User: The target is the viral A-type inclusion protein from Runella, possibly just one domain of it: MKIKLIVVCCVALVSSCGQDKAAVENAEKEVFAIHDEIMPQMSQLMEYKNGLSIEITKLDSLLKIKSNDSLQKRKDEALAISTTLQEADKGMMDWMHDYRGDSLKALGSEEAIKAMSAEKTKINTVREKMREGMDKAKTFLGK

The starting antibody Fv, with heavy (HC) and light (LC) chains each numbered sequentially, is: VH: EVQLVESGGGLVQPGGSLRLSCAASGYDLYPFSLHWVRQAPGKGLEWVGYNLAFRGETNYNEKFKGRFTISSDKSKNTAYLQMNSLRAEDTAVYYCSRIEYDGELAYWGQGTLVTVSS VL: DIQMTQSPSSLSASVGDRVTITCRASQAISNYLAWYQQKPGKAPKLLIYSASKLQTGVPSRFSGSGSGTDFTLTISSLQPEDFATYYCQESKTYPYTFGQGTKVEIK

Model: All outcomes here are predictions drawn from computed structures of the complex, not measurements.

User: What happens with HC p.Tyr30Leu, p.Phe54Leu and p.Tyr101Phe together?

Model: They are predicted to weaken binding greatly. Originally, HC Tyr30 touches target His97 and Arg100 and hydrogen-bonds to the Tyr99 backbone. HC Phe54 nestles against target His35, Trp95, Met96 and Tyr99, while HC Tyr101 meets Met39, Met42 and Ser43. The mutant has no reliable placement, and no edit can be singled out.

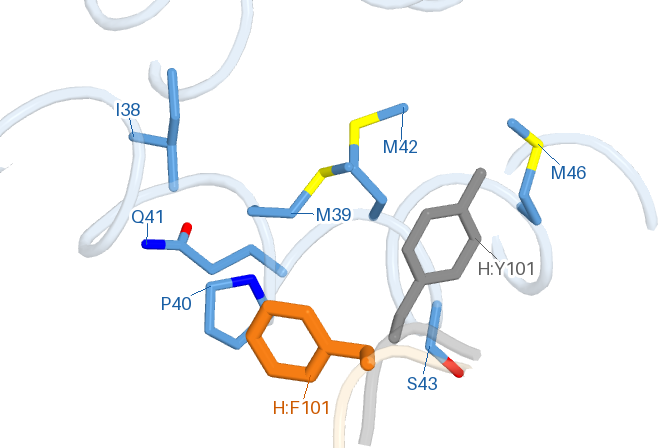
HC p.Tyr101Phe is overlaid on the parent pose near target Met39, Met42 and Ser43, with the old side chain gray, the new orange and the target blue. Dashes in these pictures mark polar contacts in a single prediction; the description keeps to bonds found in a majority of the models.

User: And HC p.Phe32Trp with p.Glu57Tyr?

Model: The modelled interface deteriorates sharply. In the parent, HC Phe32 rests on target Met93 and HC Glu57 only grazes target Phe32. Either larger side chain might crowd the site, but the mutant's position is too uncertain to tell.

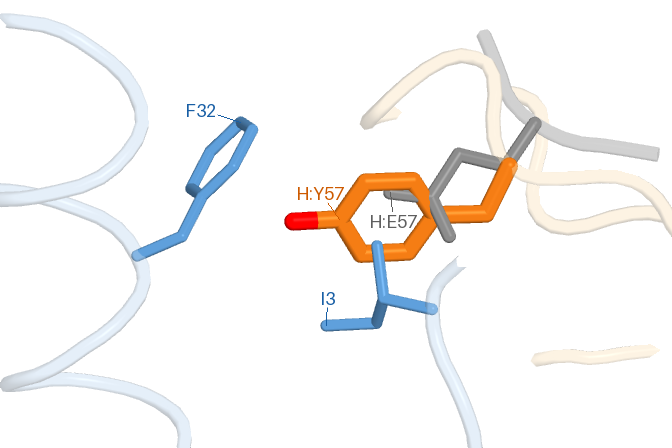
HC p.Glu57Tyr is overlaid on the parent pose near target Ile3 and Phe32.

User: What about HC p.Arg55Leu alone?

Model: It is predicted to be very harmful. This CDR-H2 arginine lies against target Phe32 and forms a salt bridge with Asp36. Leucine lacks its charge and reach, which probably explains why no dependable pose remains.

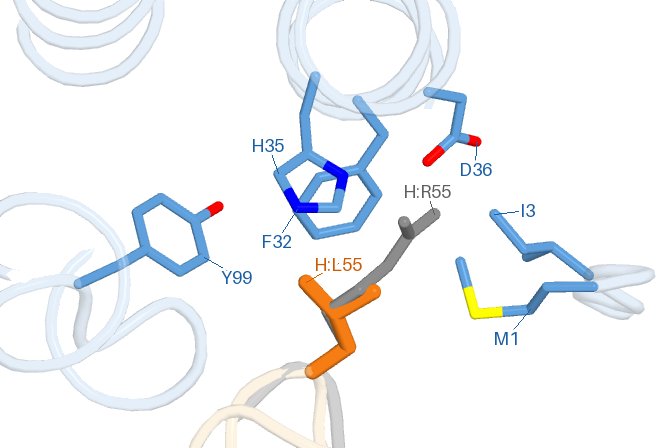
HC p.Arg55Leu is overlaid on the parent pose near target Phe32 and Asp36.

User: How does HC p.Phe54Tyr fare with LC p.Tyr94Ala?

Model: The calculation strongly disfavors the pair, and the docking becomes uncertain. The added hydroxyl may fit poorly in the largely nonpolar surroundings of HC Phe54. LC Tyr94 has no regular target contact, though removing its ring could matter indirectly.

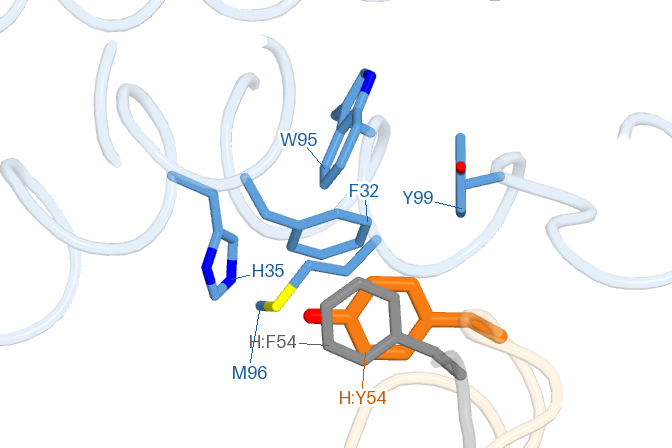
HC p.Phe54Tyr is shown with target His35, Trp95, Met96 and Tyr99.

User: What does HC p.Tyr50Leu do?

Model: It is predicted to be harmless but no real help, so the parent stays. Neither side chain at this CDR-H2 position consistently touches the target, although HC Tyr101 now reaches target Met46.

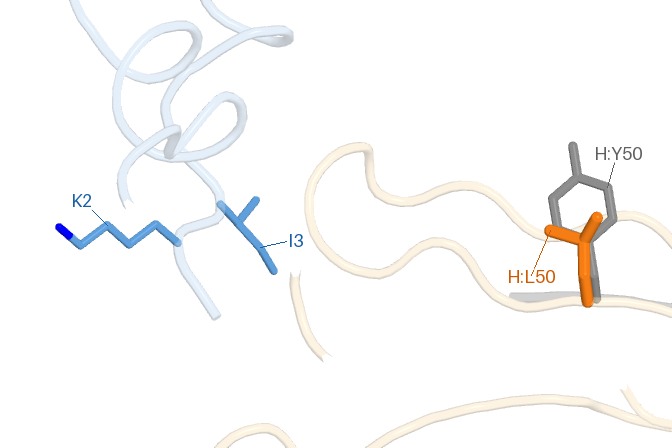
HC p.Tyr50Leu is shown with target Lys2 and Ile3.

User: And HC p.Pro31Glu with p.Tyr101Phe?

Model: These are predicted to impair binding severely. HC Pro31 sits against target Met96 and His97, where a carboxylate may be costly to bury, and HC Tyr101 loses its hydroxyl beside the methionines. No clear pose emerges to separate the effects.

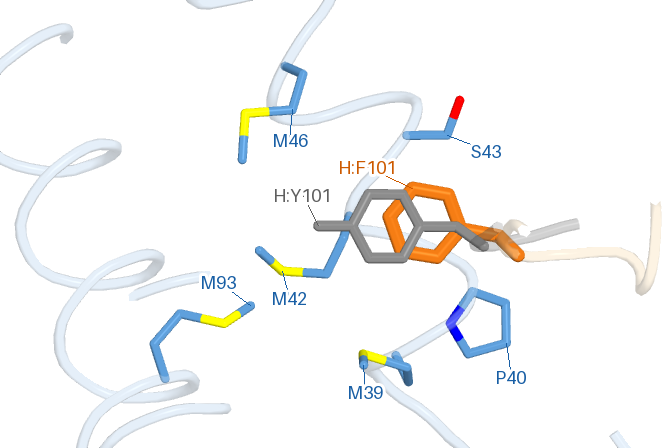
HC p.Tyr101Phe is overlaid on the parent pose near target Met39, Met42 and Met46.

User: What about HC p.Tyr30Ser with p.Pro31Val?

Model: The modelled interface improves, making this mutant the parent. HC Ser30 gives up the tyrosine's contacts, including its hydrogen bond, so those appear dispensable. HC Val31 keeps nonpolar packing against target Met96 and His97, and HC Tyr101 gains Met46 and Met93. The CDR-H1 edits may jointly let the antibody settle better.

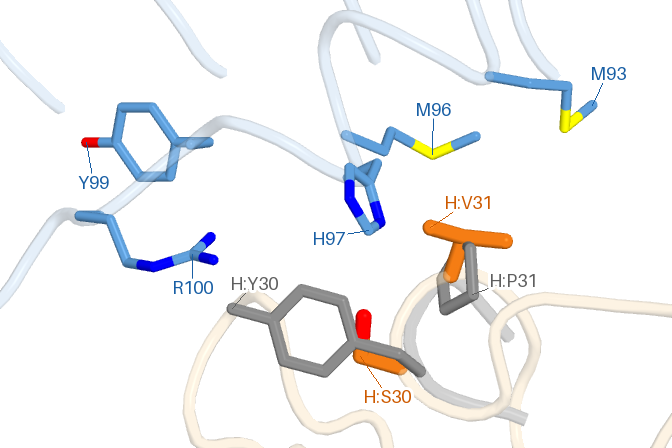
HC p.Tyr30Ser and p.Pro31Val are shown with target Met96, His97, Tyr99 and Arg100.

User: How about HC p.Val31Gly with p.Asp102Tyr?

Model: Predicted binding weakens greatly, with no trustworthy pose. Glycine removes the side chain covering target Met96 and His97. Tyrosine puts a bulky ring where the parent's HC Asp102 hydrogen-bonds to target Ser43. Either could be responsible.

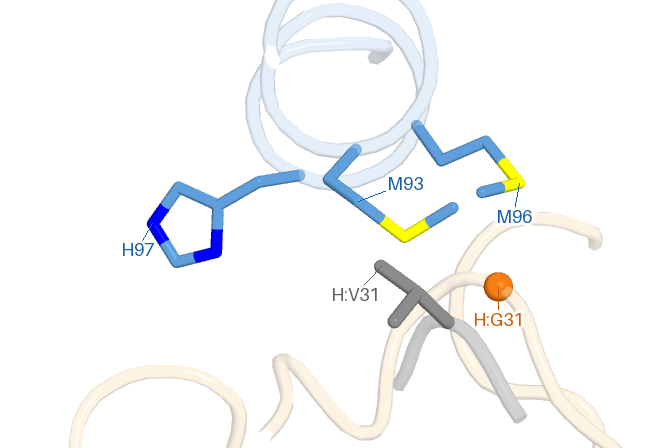
HC p.Val31Gly is shown with target Met93, Met96 and His97.

User: And HC p.Asp102Tyr with p.Leu52Thr?

Model: This pairing is also strongly disfavored by the calculation and cannot be placed reliably. HC Leu52 makes no lasting target contact, so suspicion falls on replacing the carboxylate beside target Ser43, though that edit is not isolated.

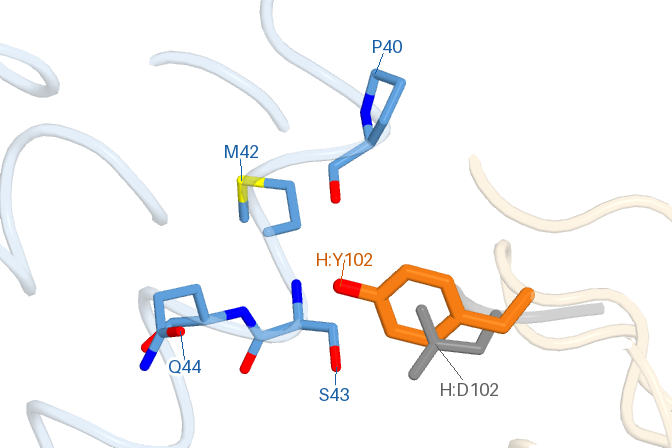
HC p.Asp102Tyr is overlaid on the parent pose near target Pro40, Ser43 and Gln44.

User: What about HC p.Phe54Asp and p.Arg55Tyr with LC p.Tyr49Phe?

Model: The modelled interface deteriorates badly, leaving the pose unresolved. HC Asp54 brings charge to the patch around target Trp95, and HC Tyr55 cannot form the salt bridge to Asp36. Both are likelier causes than framework LC Tyr49, which makes no consistent target contact.

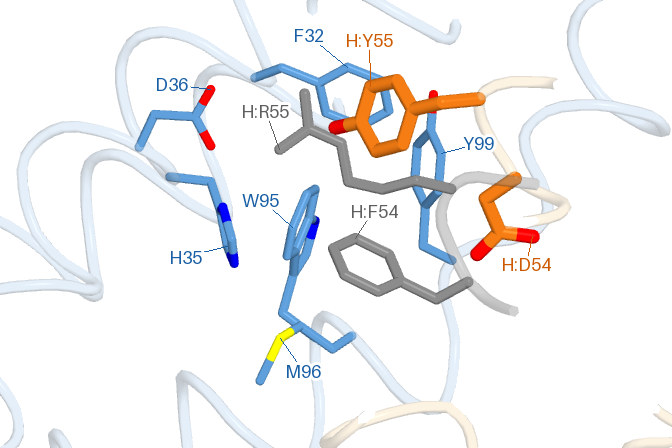
HC p.Phe54Asp and p.Arg55Tyr are overlaid on the parent pose near target Phe32, Asp36 and Trp95.

User: And HC p.Phe54Arg with LC p.Lys53Asp?

Model: They are predicted to be highly harmful, with no convincing docking. Arginine replaces the ring beside target Trp95 and Met96. In CDR-L2, LC Lys53 forms a salt bridge with target Glu47, which aspartate would tend to repel.

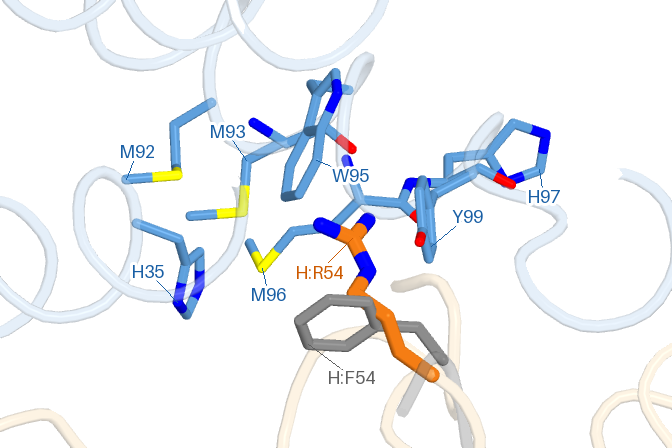
HC p.Phe54Arg is overlaid on the parent pose near target His35, Trp95, Met96 and Tyr99.

User: What comes of HC p.Asp28Asn, p.Val31Ala and p.Phe54Asp?

Model: The calculation heavily disfavors them and finds no settled pose. Asparagine neutralizes HC Asp28, which hydrogen-bonds to target His97, alanine offers Met96 less surface, and aspartate again displaces the HC Phe54 ring. Their shares are unknown.

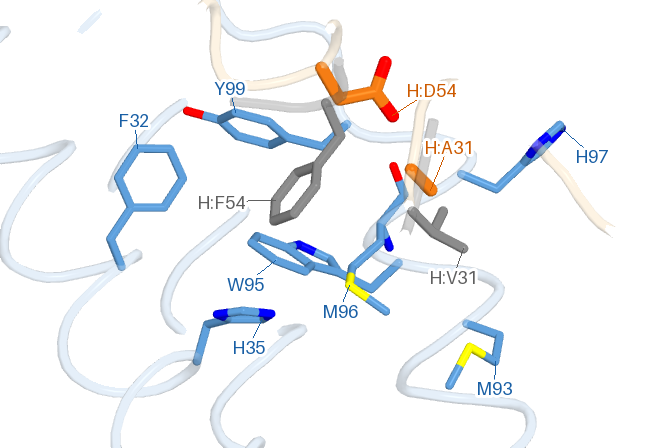
HC p.Val31Ala and p.Phe54Asp are overlaid on the parent pose near target Trp95, Met96 and His97.

User: How about HC p.Arg55Leu, p.Tyr101Leu and p.Asp102Ser?

Model: A large loss of binding is predicted, and the placement is unreliable. HC p.Arg55Leu is already damaging alone, so this says little about shrinking the ring against the target methionines or the side chain beside Ser43.

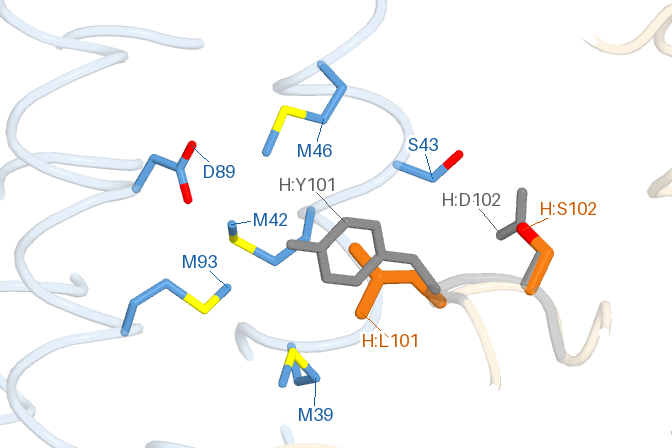
HC p.Tyr101Leu and p.Asp102Ser are overlaid on the parent pose near target Met39, Met42, Ser43 and Met46.

User: What does HC p.Asp102Glu do?

Model: It is predicted to strengthen binding and joins the parent. The longer CDR-H3 side chain keeps the hydrogen bond to target Ser43 and now also packs against it, probably thanks to the extra methylene. HC Phe32 gains target Met39. The salt bridge between LC Lys53 and target Glu47 disappears, so it seems nonessential.

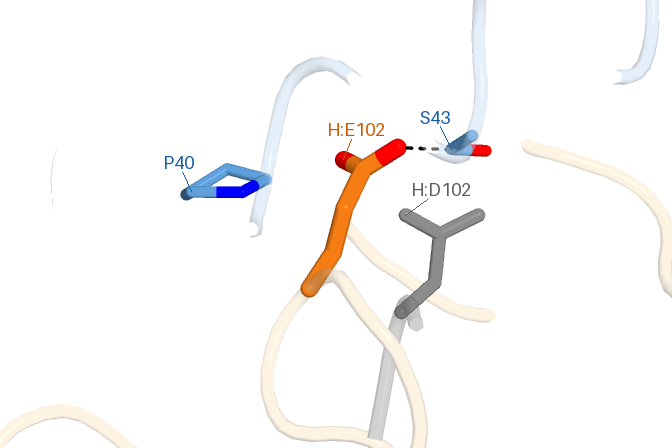
HC p.Asp102Glu is shown with target Pro40 and Ser43.

User: And HC p.Ile99Thr and p.Glu104Gln with LC p.Tyr96Phe?

Model: The trio is predicted to be helpful and is carried forward. None of these CDR3 positions steadily touches the target, before or after. HC Glu102 gains target Pro40, while HC Phe32 loses Met93 and HC Tyr101 loses Ser43. These shifts do not clearly explain the gain.

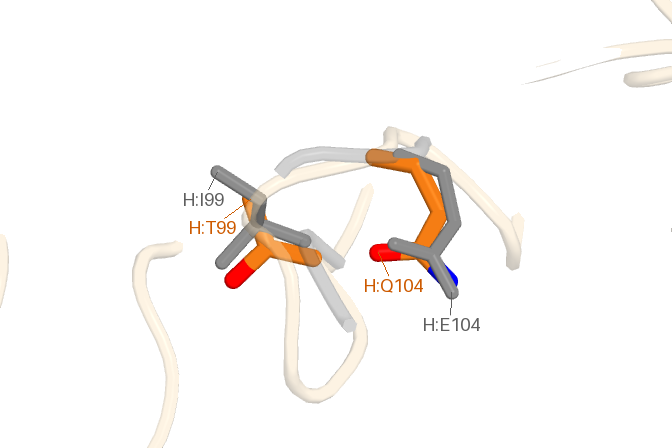
HC p.Ile99Thr and p.Glu104Gln are shown, with no target residue near enough to draw.

User: What about HC p.Phe32Lys?

Model: It is predicted to impair binding sharply, so the parent stays. The phenyl ring lies against target Met39, whereas lysine finds no steady partner. A flexible, charged side chain probably suits this nonpolar surface poorly.

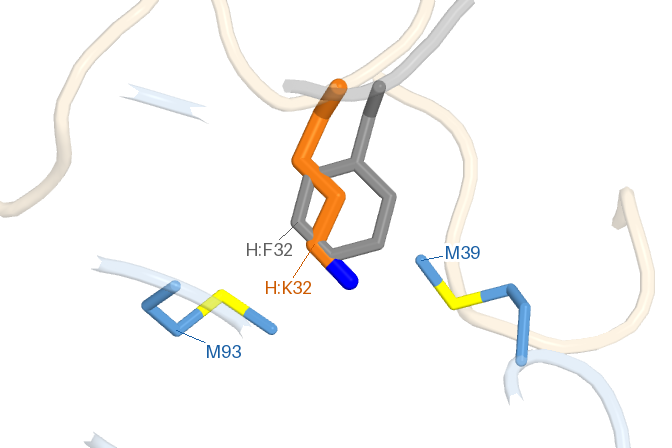
HC p.Phe32Lys is shown with target Met39 and Met93.

User: Which design comes out best?

Model: The one combining HC p.Tyr30Ser, p.Pro31Val, p.Ile99Thr, p.Asp102Glu and p.Glu104Gln with LC p.Tyr96Phe. It is predicted to bind far better than the start, with a confidently modelled interface: VH: EVQLVESGGGLVQPGGSLRLSCAASGYDLSVFSLHWVRQAPGKGLEWVGYNLAFRGETNYNEKFKGRFTISSDKSKNTAYLQMNSLRAEDTAVYYCSRTEYEGQLAYWGQGTLVTVSS VL: DIQMTQSPSSLSASVGDRVTITCRASQAISNYLAWYQQKPGKAPKLLIYSASKLQTGVPSRFSGSGSGTDFTLTISSLQPEDFATYYCQESKTYPFTFGQGTKVEIK

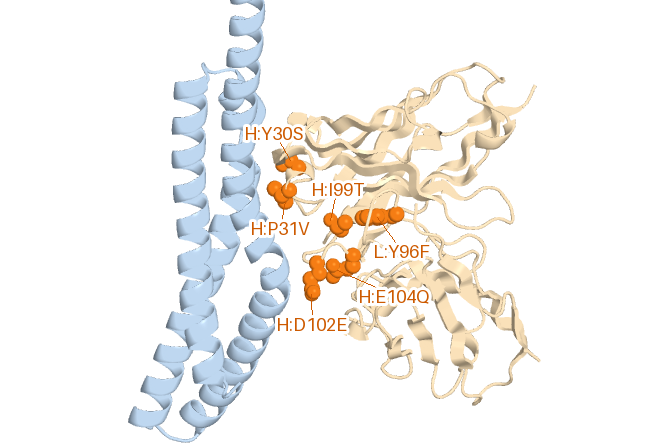
The final complex has the target in pale blue, the binder in pale orange and the changed side chains as orange spheres.

User: What does this target want from a binder?

Model: The predictions favor heavy-chain loops laying nonpolar side chains on its methionine-rich helices. HC Phe32 covers target Met39, HC Val31 covers Met96, and HC Tyr101 spans Met39, Met42 and Met46. HC Phe54 fits against target His35, Trp95, Met96 and Tyr99.

Polar partners complete the site: HC Arg55 for target Asp36 and Phe32, HC Glu102 for Ser43 and Pro40, and HC Asp28 for His97. HC position 30 can be small.

Single edits argue against losing HC Arg55 or putting lysine at HC 32. With less certainty, because the edits come in combinations, the predictions also discourage replacing HC Phe54 or Tyr101, a charged or tiny residue at HC 31, and a bulky ring at HC 102.